Target, the transcriptional regulator YkgD from Enterobacteriaceae: MDALSRLLMLNAPQGTIDKNCVLGSDWQLPHGAGELSVIRWHALTQGAAKLEMPTGEIFTLRPGNVVLLPQNSAHRLSHVDNESTCIVCGTLRLQHSARYFLTSLPETLFFSTG
Starting design, a 69-residue minibinder: PTKREAFILYAIKYPYLVIPQLGNYYFFKDLDTGKIYEFLFDEETEEEEVVEITKKEFADLFIDWVKNL

The two are predicted to dock like this:
């Protein structure tokens, strides 16, 4: 691989997937701010969850919803009601140079899988 | 040439642009203005196009890339 190809591949992603299933009620999952080149994400597969940002803004996640935090901002996930909740949590690590583009994305990005 | 090769050759000409790749999407960011551009290339006709995109359009393309990982 030549030097130009190596430079252009600096933005290739490396990611981890953590899997969480939370049962019952009265749960919360706090997340501190992290490295700017790391995107935290959460996918709701069962139940519902609240996502609270440091601004006080609150979003509700339902099955099939995915939220990305492109700037790896602090946030908190918590229960909505007494239903069992299943959430898949993970990260997507980009090369350090990607930080120039990540700052052009909103604090939260939402989409549905379906 | 391939789209990747065309992108590399185009990017060499612009010394102030940052070069990112998200799968099959190729972008420039002008660090002076903050504007974002998408590089488009038709491998059959070898036609190049660089189009300014909005932050919303960039976010939509980023979501599409994530969905196809």
């Amino acid at each position: 691989m030549d030097a130009l190809s190596r430079l252009l591949m600096l933005n290739a992603p490396q990611g981890t997937i953590d899997k969480n299933c939370v049962l019952g009620s009265d749960w919360q999952l706090p997340h501190g701010a992290g490295e700017l080149s790391v995107i935290r994400w959460h996918a709701l597969t069962q139940g519902a969850a609240k996502l609270e940002m440091p601004t006080g803004e609150i979003f509700t996640l339902r099955p099939g919803n995915v939220v990305l935090l492109p700037q790896n901002s602090a946030h908190r996930l918590s229960h909505v009601d007494n239903e069992s909740t299943c959430i898949v949590c993970g990260t997507l690590r980009l090369q350090h140079s990607a930080r120039y583009f990540l700052t052009s994305l909103p604090e939260t990005l939402f989409f549905s899988t379906g | 040439p391939t789209k990747r090769e065309a992108f590399i050759l185009y990017a060499i000409k612009y010394p102030y642009l940052v070069i990112p790749q998200l799968g099959n999407y190729y972008f420039f960011k002008d660090l002076d203005t903050g504007k974002i551009y998408e590089f488009l290339f038709d491998e059959e006709t070898e036609e190049e196009e660089v189009v300014e995109i909005t932050k919303k359009e960039f976010a939509d393309l980023f979501i599409d890339w994530v969905k196809n990982l």

The structures and the binding outcomes in this document were all computed; none was measured in a laboratory.

The site on the target is mostly greasy. Its helices offer Tyr100, Phe101 and Leu102, with the polar Ser104 close by; its strands add Ile39, Leu68, Leu92, Leu109 and Phe111; and loops contribute Pro13, Leu94, Gln95, Leu105 and Pro106. In the starting model, the binder's second helix laid Phe58, Phe62, Ile63, Trp65 and Val66 over much of this surface. Its first strand met Tyr100 and Phe101 through Val18 and Pro20, and the side chain of Lys29 hydrogen-bonded to the backbone of Tyr100 and to Ser104.

## Design 1: V18I, P20L, A59Q

Two edits fell on the binder's first strand, where Val18 lay against the target's Tyr100 and Pro20 against Phe101. The third was on the second helix, where Ala59 only grazed Leu105, Pro106 and Leu109.

The modelled interface improved by a large margin, and this design became the incumbent. Ile18 now covered Phe101 as well as Tyr100, Leu20 reached Gln95, Ala98 and Phe101, and Gln59 rested firmly on its three neighbors. The pose also shifted, and the backbone of Ile19 gained a hydrogen bond to Ser97. Larger side chains probably filled the surface better, though the three edits' shares cannot be separated.

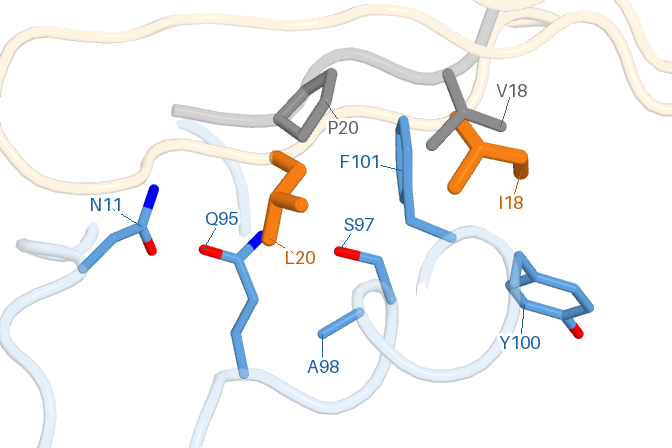
Close-up of V18I and P20L near the target's Gln95, Ser97, Tyr100 and Phe101, with old side chains in gray, new ones in orange and target residues in blue. The close-ups each come from a single predicted structure, whose polar contacts are dashed; the text follows the consensus of the predictions, so the two can differ.

## Design 2: L20Y, K29R, Q59F, K67N

In the incumbent, Leu20 covered Gln95, Ala98 and Phe101. Lys29 bonded to the backbone of Tyr100 and lay along Phe101, Gln59 sat on Leu105, Pro106 and Leu109, and Lys67 lay against Phe111.

Computed binding went down sharply, so the incumbent stayed. Tyr20, Arg29 and Phe59 kept their predecessors' partners, while Asn67 merely grazed Phe111 and the binder's Leu69 lost Leu92. Those small losses do not explain so large a drop.

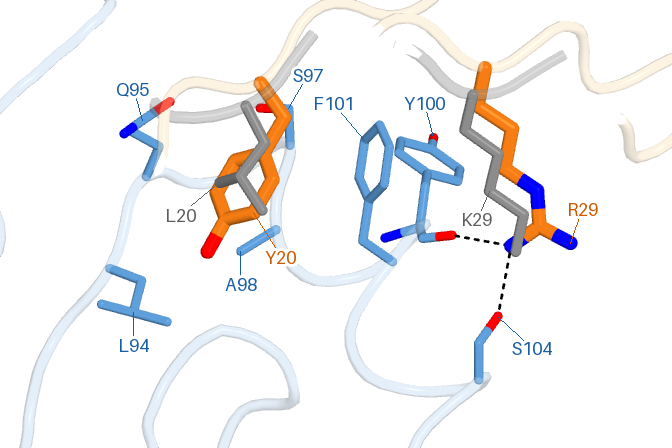
Close-up of L20Y and K29R near the target's Gln95, Ala98, Tyr100, Phe101 and Ser104.

## Design 3: A11H, L20T, Q21Y

Ala11, on the first helix, touched the target's Leu7. Leu20 held its place over Gln95, Ala98 and Phe101, and neighboring Gln21 made only slight contact with Asn11 and Gln95.

This combination was computed to be unfavorable, and the incumbent stood. His11 found no steady partner, Tyr21 still only grazed Gln95, and Thr20 kept Phe101 alone. Threonine is smaller and more polar than leucine, which may be why it covered less of this patch.

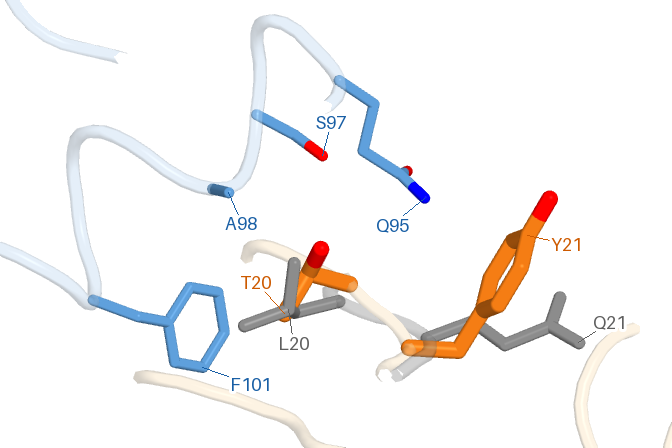
Close-up of L20T and Q21Y near the target's Gln95, Ser97, Ala98 and Phe101.

## Design 4: I12T, I19F, F58K

Ile12 and Ile19 both rested on the target's Leu7, and the backbone of Ile19 also bonded to Ser97. Phe58, on the second helix, covered Phe101 and Leu105.

The set was predicted to be severely damaging and was not carried forward. The model settled on no reliable placement, so no new contacts can be read. One plausible contributor is Lys58, which put a charge where an aromatic ring had met greasy residues.

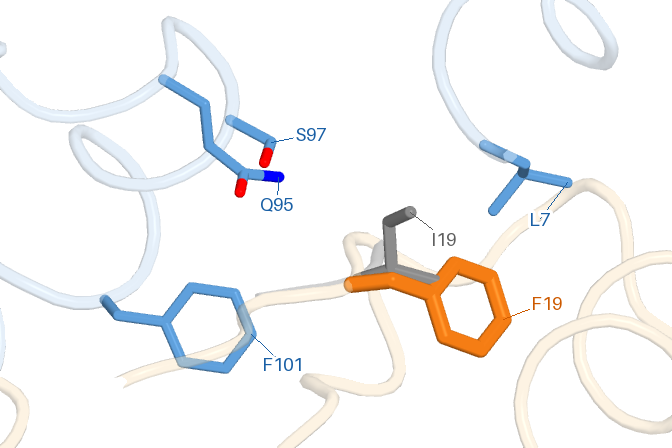
Close-up of I19F near the target's Leu7, Gln95, Ser97 and Phe101.

## Design 5: I12E, I19A, N24D, V51I

Ile12 and Ile19 still rested on Leu7, with the backbone of Ile19 bonded to Ser97. Asn24, in a loop, and Val51, in a strand, had no steady contact with the target.

Computed binding went up clearly, and this design replaced the incumbent. Yet the contacts had thinned: Ala19 kept the backbone bond but lost Leu7, Glu12 sat near the target's Asp2, which carries the same charge, and positions 24 and 51 still touched nothing. The contacts do not explain the gain.

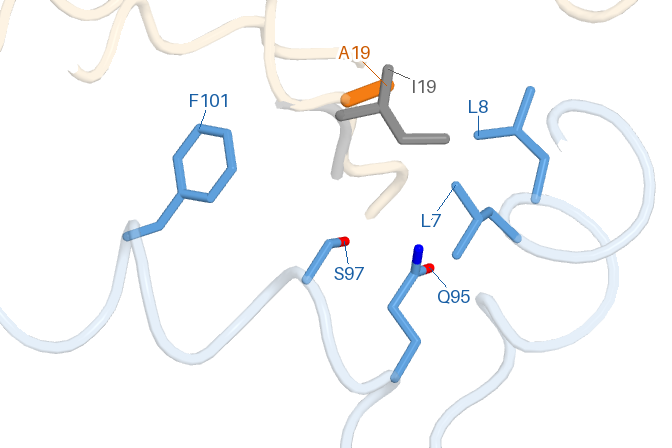
Close-up of I19A near the target's Leu7, Leu8, Gln95, Ser97 and Phe101.

## Design 6: L20F, Q21V, K29N

Leu20 covered Gln95, Ala98 and Phe101, and Gln21 grazed Gln95. Lys29 bonded to the backbone of Tyr100 and to Ser104 while lying along Phe101.

The modelled interface deteriorated sharply, leaving the incumbent in place. Phe20 and Val21 kept the old partners, but Asn29 lost Ser104, and the binder's Ile18 came away from Ser97 and Phe101. Asparagine is shorter than lysine, which may account for the lost bond.

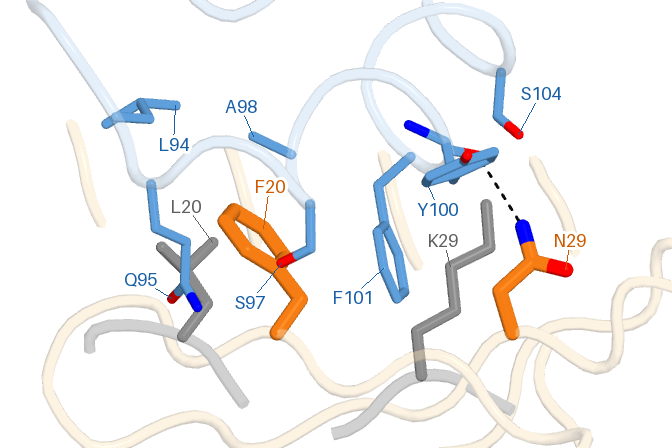
Close-up of L20F and K29N near the target's Gln95, Ala98, Tyr100, Phe101 and Ser104.

## Design 7: F7M, A11F, E12W, Q59K

Three edits fell on the first helix, where Phe7 and Ala11 had no steady partner and Glu12 sat near Asp2. The fourth replaced Gln59, which lay on Leu105, Pro106 and Leu109.

The edits were computed to be unfavorable together, and the incumbent stayed. This happened despite added contacts: Met7 met the target's Leu10, Phe11 met Leu8 and Trp12 met Leu4, while Lys59 kept all three of its neighbors. Nothing in the contacts explains the loss.

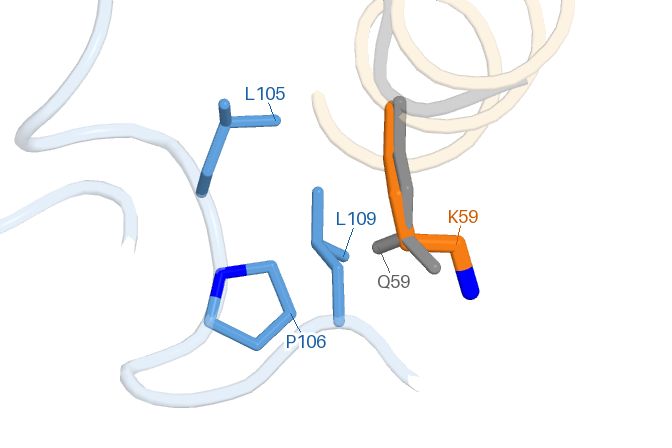
Close-up of Q59K near the target's Leu105, Pro106 and Leu109.

## Design 8: L20Y, I36L, V66I, K67I

Leu20 sat on Gln95, Ala98 and Phe101, and Ile36, on the third strand, on Phe101. On the second helix, Val66 packed against Leu68 and Phe111, and Lys67 against Phe111.

Together these were predicted to be badly damaging, and the incumbent held. Leu36 added Ser104, and Ile66 and Ile67 kept their partners. However, Tyr20 lost Gln95, the backbone bond from Ala19 to Ser97 disappeared, and Phe62 lost Leu109. The bulkier, more polar tyrosine may have disturbed the first strand.

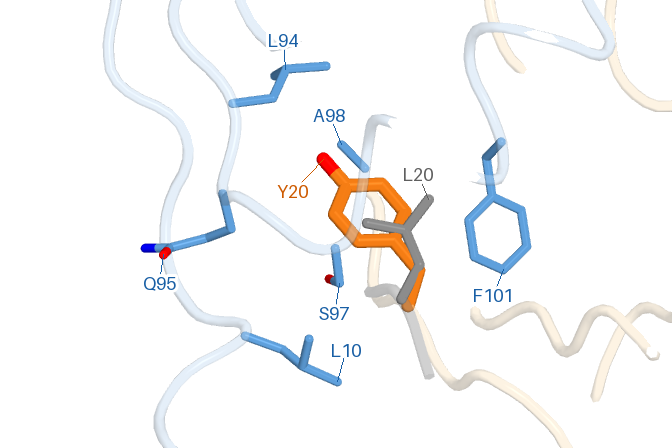
Close-up of L20Y near the target's Leu10, Leu94, Gln95, Ser97, Ala98 and Phe101.

## Design 9: E12I, I18V, A19I, L20P

All four edits restored residues of the starting design. Glu12 sat near Asp2, Ile18 covered Ser97, Tyr100 and Phe101, Ala19 held Ser97 through its backbone, and Leu20 covered Gln95, Ala98 and Phe101.

Computed binding went down by a large margin, and the incumbent remained. Val18 only grazed Ser97 and Phe101, Ile19 had no steady contact, and Pro20 kept Phe101 alone. Smaller side chains at 18 and 20 probably left the patch less covered.

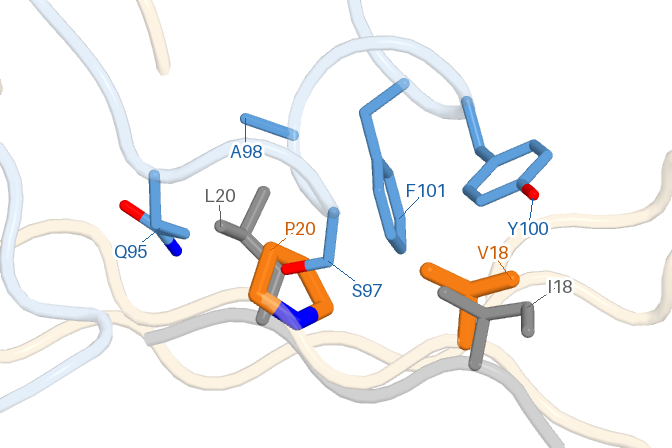
Close-up of I18V and L20P near the target's Gln95, Ser97, Ala98, Tyr100 and Phe101.

## Design 10: I18Q, F28I, K29R

Ile18 touched Ser97, Tyr100 and Phe101, and Phe28 grazed Phe101. Lys29 bonded to the backbone of Tyr100 and to Ser104, and lay along Phe101.

The trio was predicted to be tolerated, with binding about level, so the incumbent was kept. Gln18 lost only Ser97, Ile28 still grazed Phe101, and Arg29 gave up Ser104 but kept its other contacts. Arginine is also long and positively charged, which may be why it could stand in for lysine.

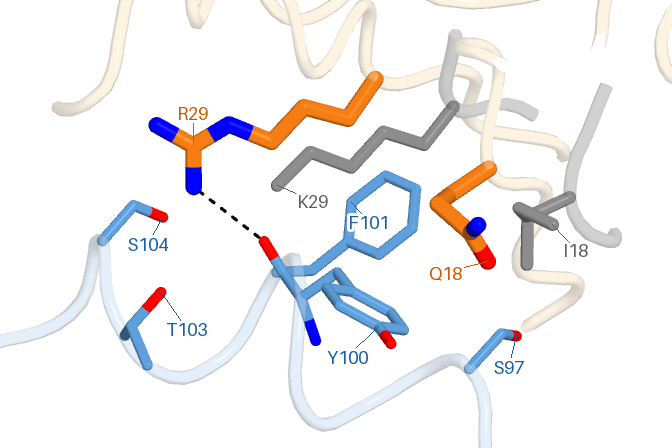
Close-up of I18Q and K29R near the target's Ser97, Tyr100, Phe101 and Ser104.

## Design 11: R4H, K55N, L69M

These edits were at the margins. Arg4 grazed the target's Met9, Lys55 lay against Ser104, and Leu69, near the binder's end, against Leu92.

The modelled interface was essentially unchanged, and the incumbent stayed. His4 had no steady contact and Asn55 only grazed Ser104, while Met69 kept Leu92 and added Leu10. Methionine is greasy like leucine, which fits its easy acceptance.

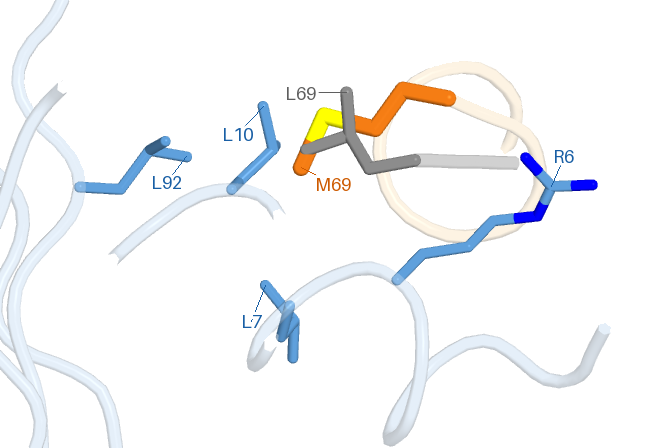
Close-up of L69M near the target's Arg6, Leu7, Leu10 and Leu92.

## Design 12: F7V, A11G, F28M, F62W

Phe7 and Ala11 had no steady partner, and Phe28 grazed Phe101. Phe62 sat deep in the site against Ile39, Leu68, Leu102, Leu105 and Leu109.

This set was computed to be highly unfavorable, and the incumbent stood. Trp62 exchanged Leu68 for Leu94 and kept its other neighbors, and Ile36 lost Phe101. Tryptophan's larger ring system may have fitted this enclosed spot poorly.

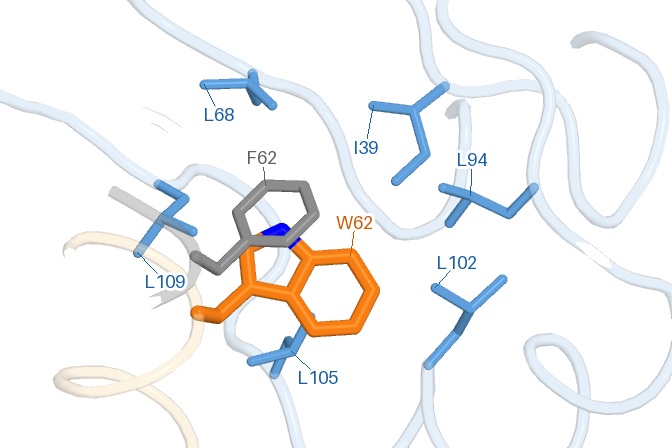
Close-up of F62W near the target's Ile39, Leu68, Leu94, Leu102, Leu105 and Leu109.

## Design 13: A11S, A19M, Q59K, W65F

Ala11 had no steady contact, and Ala19 held Ser97 through its backbone. Gln59 lay on Leu105, Pro106 and Leu109, and Trp65 on Pro13, Leu92 and Leu94.

Predicted binding came out about even, and the incumbent was retained. Ser11 gained a hydrogen bond to the target's Arg6, Met19 preserved the backbone bond, and Lys59 kept its neighbors. Phe65 lost Leu92, and Lys29 lost Ser104. Phenylalanine is aromatic too, so it could plausibly do most of tryptophan's work.

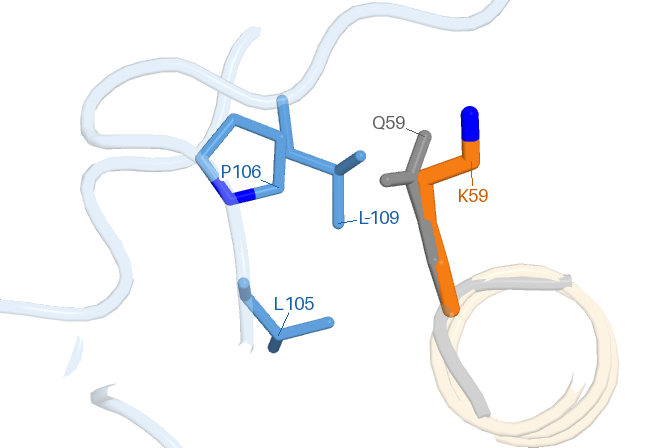
Close-up of Q59K near the target's Leu105, Pro106 and Leu109.

## Design 14: L20M, I36R, F58V, V66T

All four old residues were greasy contacts: Leu20 with Gln95, Ala98 and Phe101, Ile36 with Phe101, Phe58 with Phe101 and Leu105, and Val66 with Leu68 and Phe111.

The combination was predicted to be severely damaging, and the incumbent remained. The binder had no dependable placement, so no replacement contacts can be described. Adding a charge at 36 and polarity at 66 probably suited this greasy surface poorly.

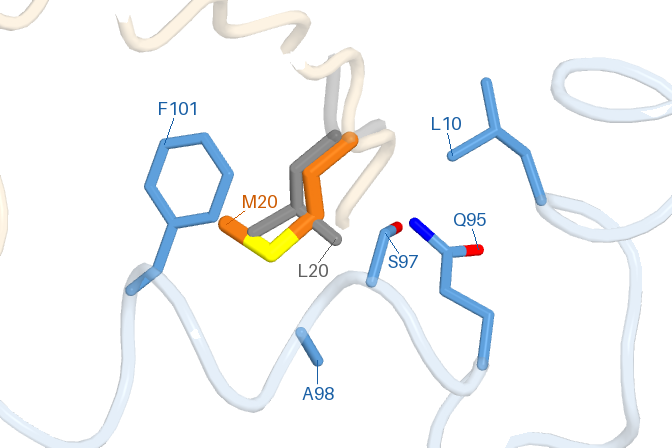
Close-up of L20M near the target's Leu10, Gln95, Ser97, Ala98 and Phe101.

## Design 15: F7M, L20I, F58E, K67L

Phe7 touched nothing steadily. Leu20 covered Gln95, Ala98 and Phe101, Phe58 covered Phe101 and Leu105, and Lys67 lay against Phe111.

Computed binding again went down steeply, and the incumbent was kept. The model was too uncertain to show new contacts. Glu58 is a likely contributor, since it set a negative charge in place of a greasy ring.

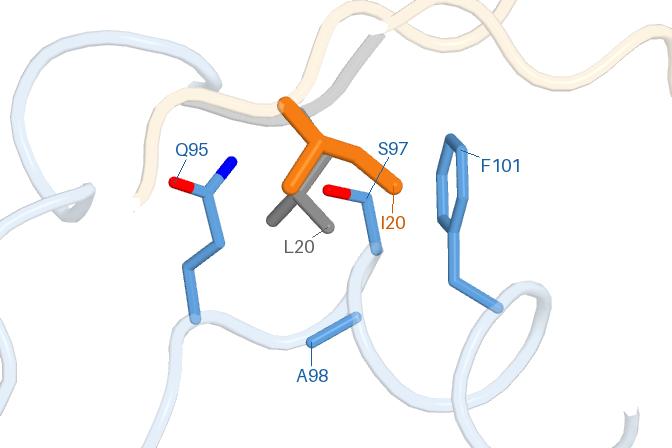
Close-up of L20I near the target's Gln95, Ser97, Ala98 and Phe101.

## Design 16: A11G, K29T, I36V, I63F

Ala11 had no steady partner. Lys29 bonded to the backbone of Tyr100 and to Ser104, Ile36 lay on Phe101, and Ile63 on Leu109 and Phe111.

The modelled interface deteriorated, and the incumbent stood. Thr29 kept Phe101 but lost both hydrogen bonds, probably because it is much shorter than lysine. Val36 held Phe101, Phe63 lost Leu109, and Ile18 lost Phe101.

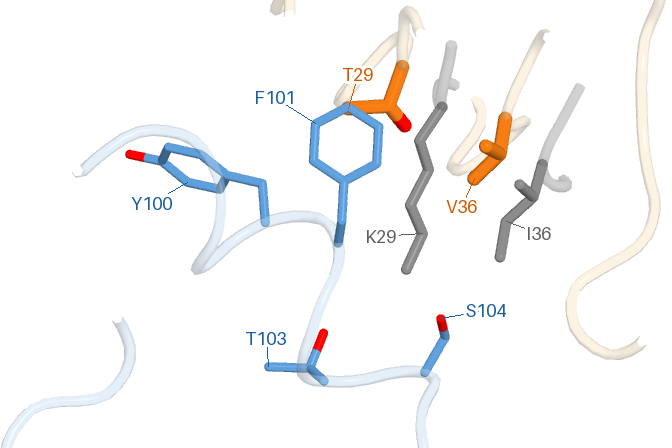
Close-up of K29T and I36V near the target's Tyr100, Phe101 and Ser104.

## The final design

The best design overall was the fifth, which carried V18I, P20L and A59Q together with I12E, I19A, N24D and V51I. It was predicted to bind far better than the starting design, in a confidently modelled pose.

Final design: PTKREAFILYAEKYPYLIALQLGDYYFFKDLDTGKIYEFLFDEETEEEEVIEITKKEFQDLFIDWVKNL

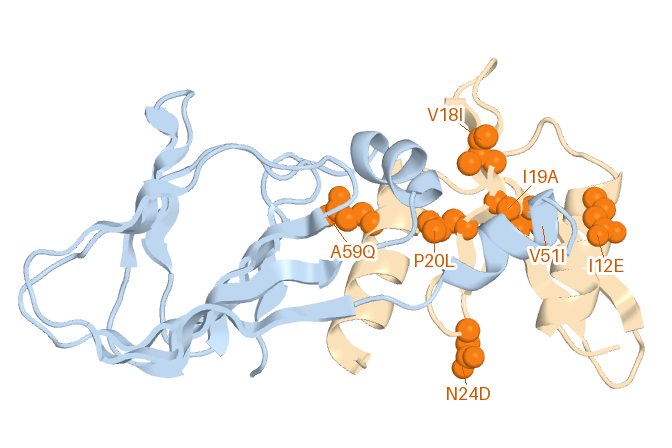
The whole final complex, with the target in pale blue, the binder in pale orange and the side chains that differ from the start as orange spheres.

## What this target wants from a binder

The predictions favored a greasy second helix. Phe58 and Phe62 covered the center, beside Ile63 and Val66, and an aromatic residue at 65 faced Pro13 and Leu94. Every design that replaced Phe58 fared far worse, as did the one with Trp62, though always alongside other edits.

On the first strand, leucine was the best residue seen at 20. Proline, threonine, tyrosine, phenylalanine, methionine and isoleucine all appeared in weaker designs, but none was tested alone. Position 18 favored a side chain that reaches Tyr100 and Phe101; isoleucine served, and glutamine was tolerated. Position 19 held Ser97 through its backbone, and alanine or methionine sufficed there.

Position 29 favored a long, positively charged side chain that reaches the backbone of Tyr100. Lysine served, and arginine was tolerated in one design, while those with asparagine or threonine did worse. Position 59 accepted glutamine, and lysine in one of two designs.

The predictions advise against charge at 58 and probably at 36, where greasy residues face Phe101. They also caution against judging by contacts alone: some designs kept or gained contacts and still fell back, and the benefit of the edits at 12, 19, 24 and 51 remains unexplained.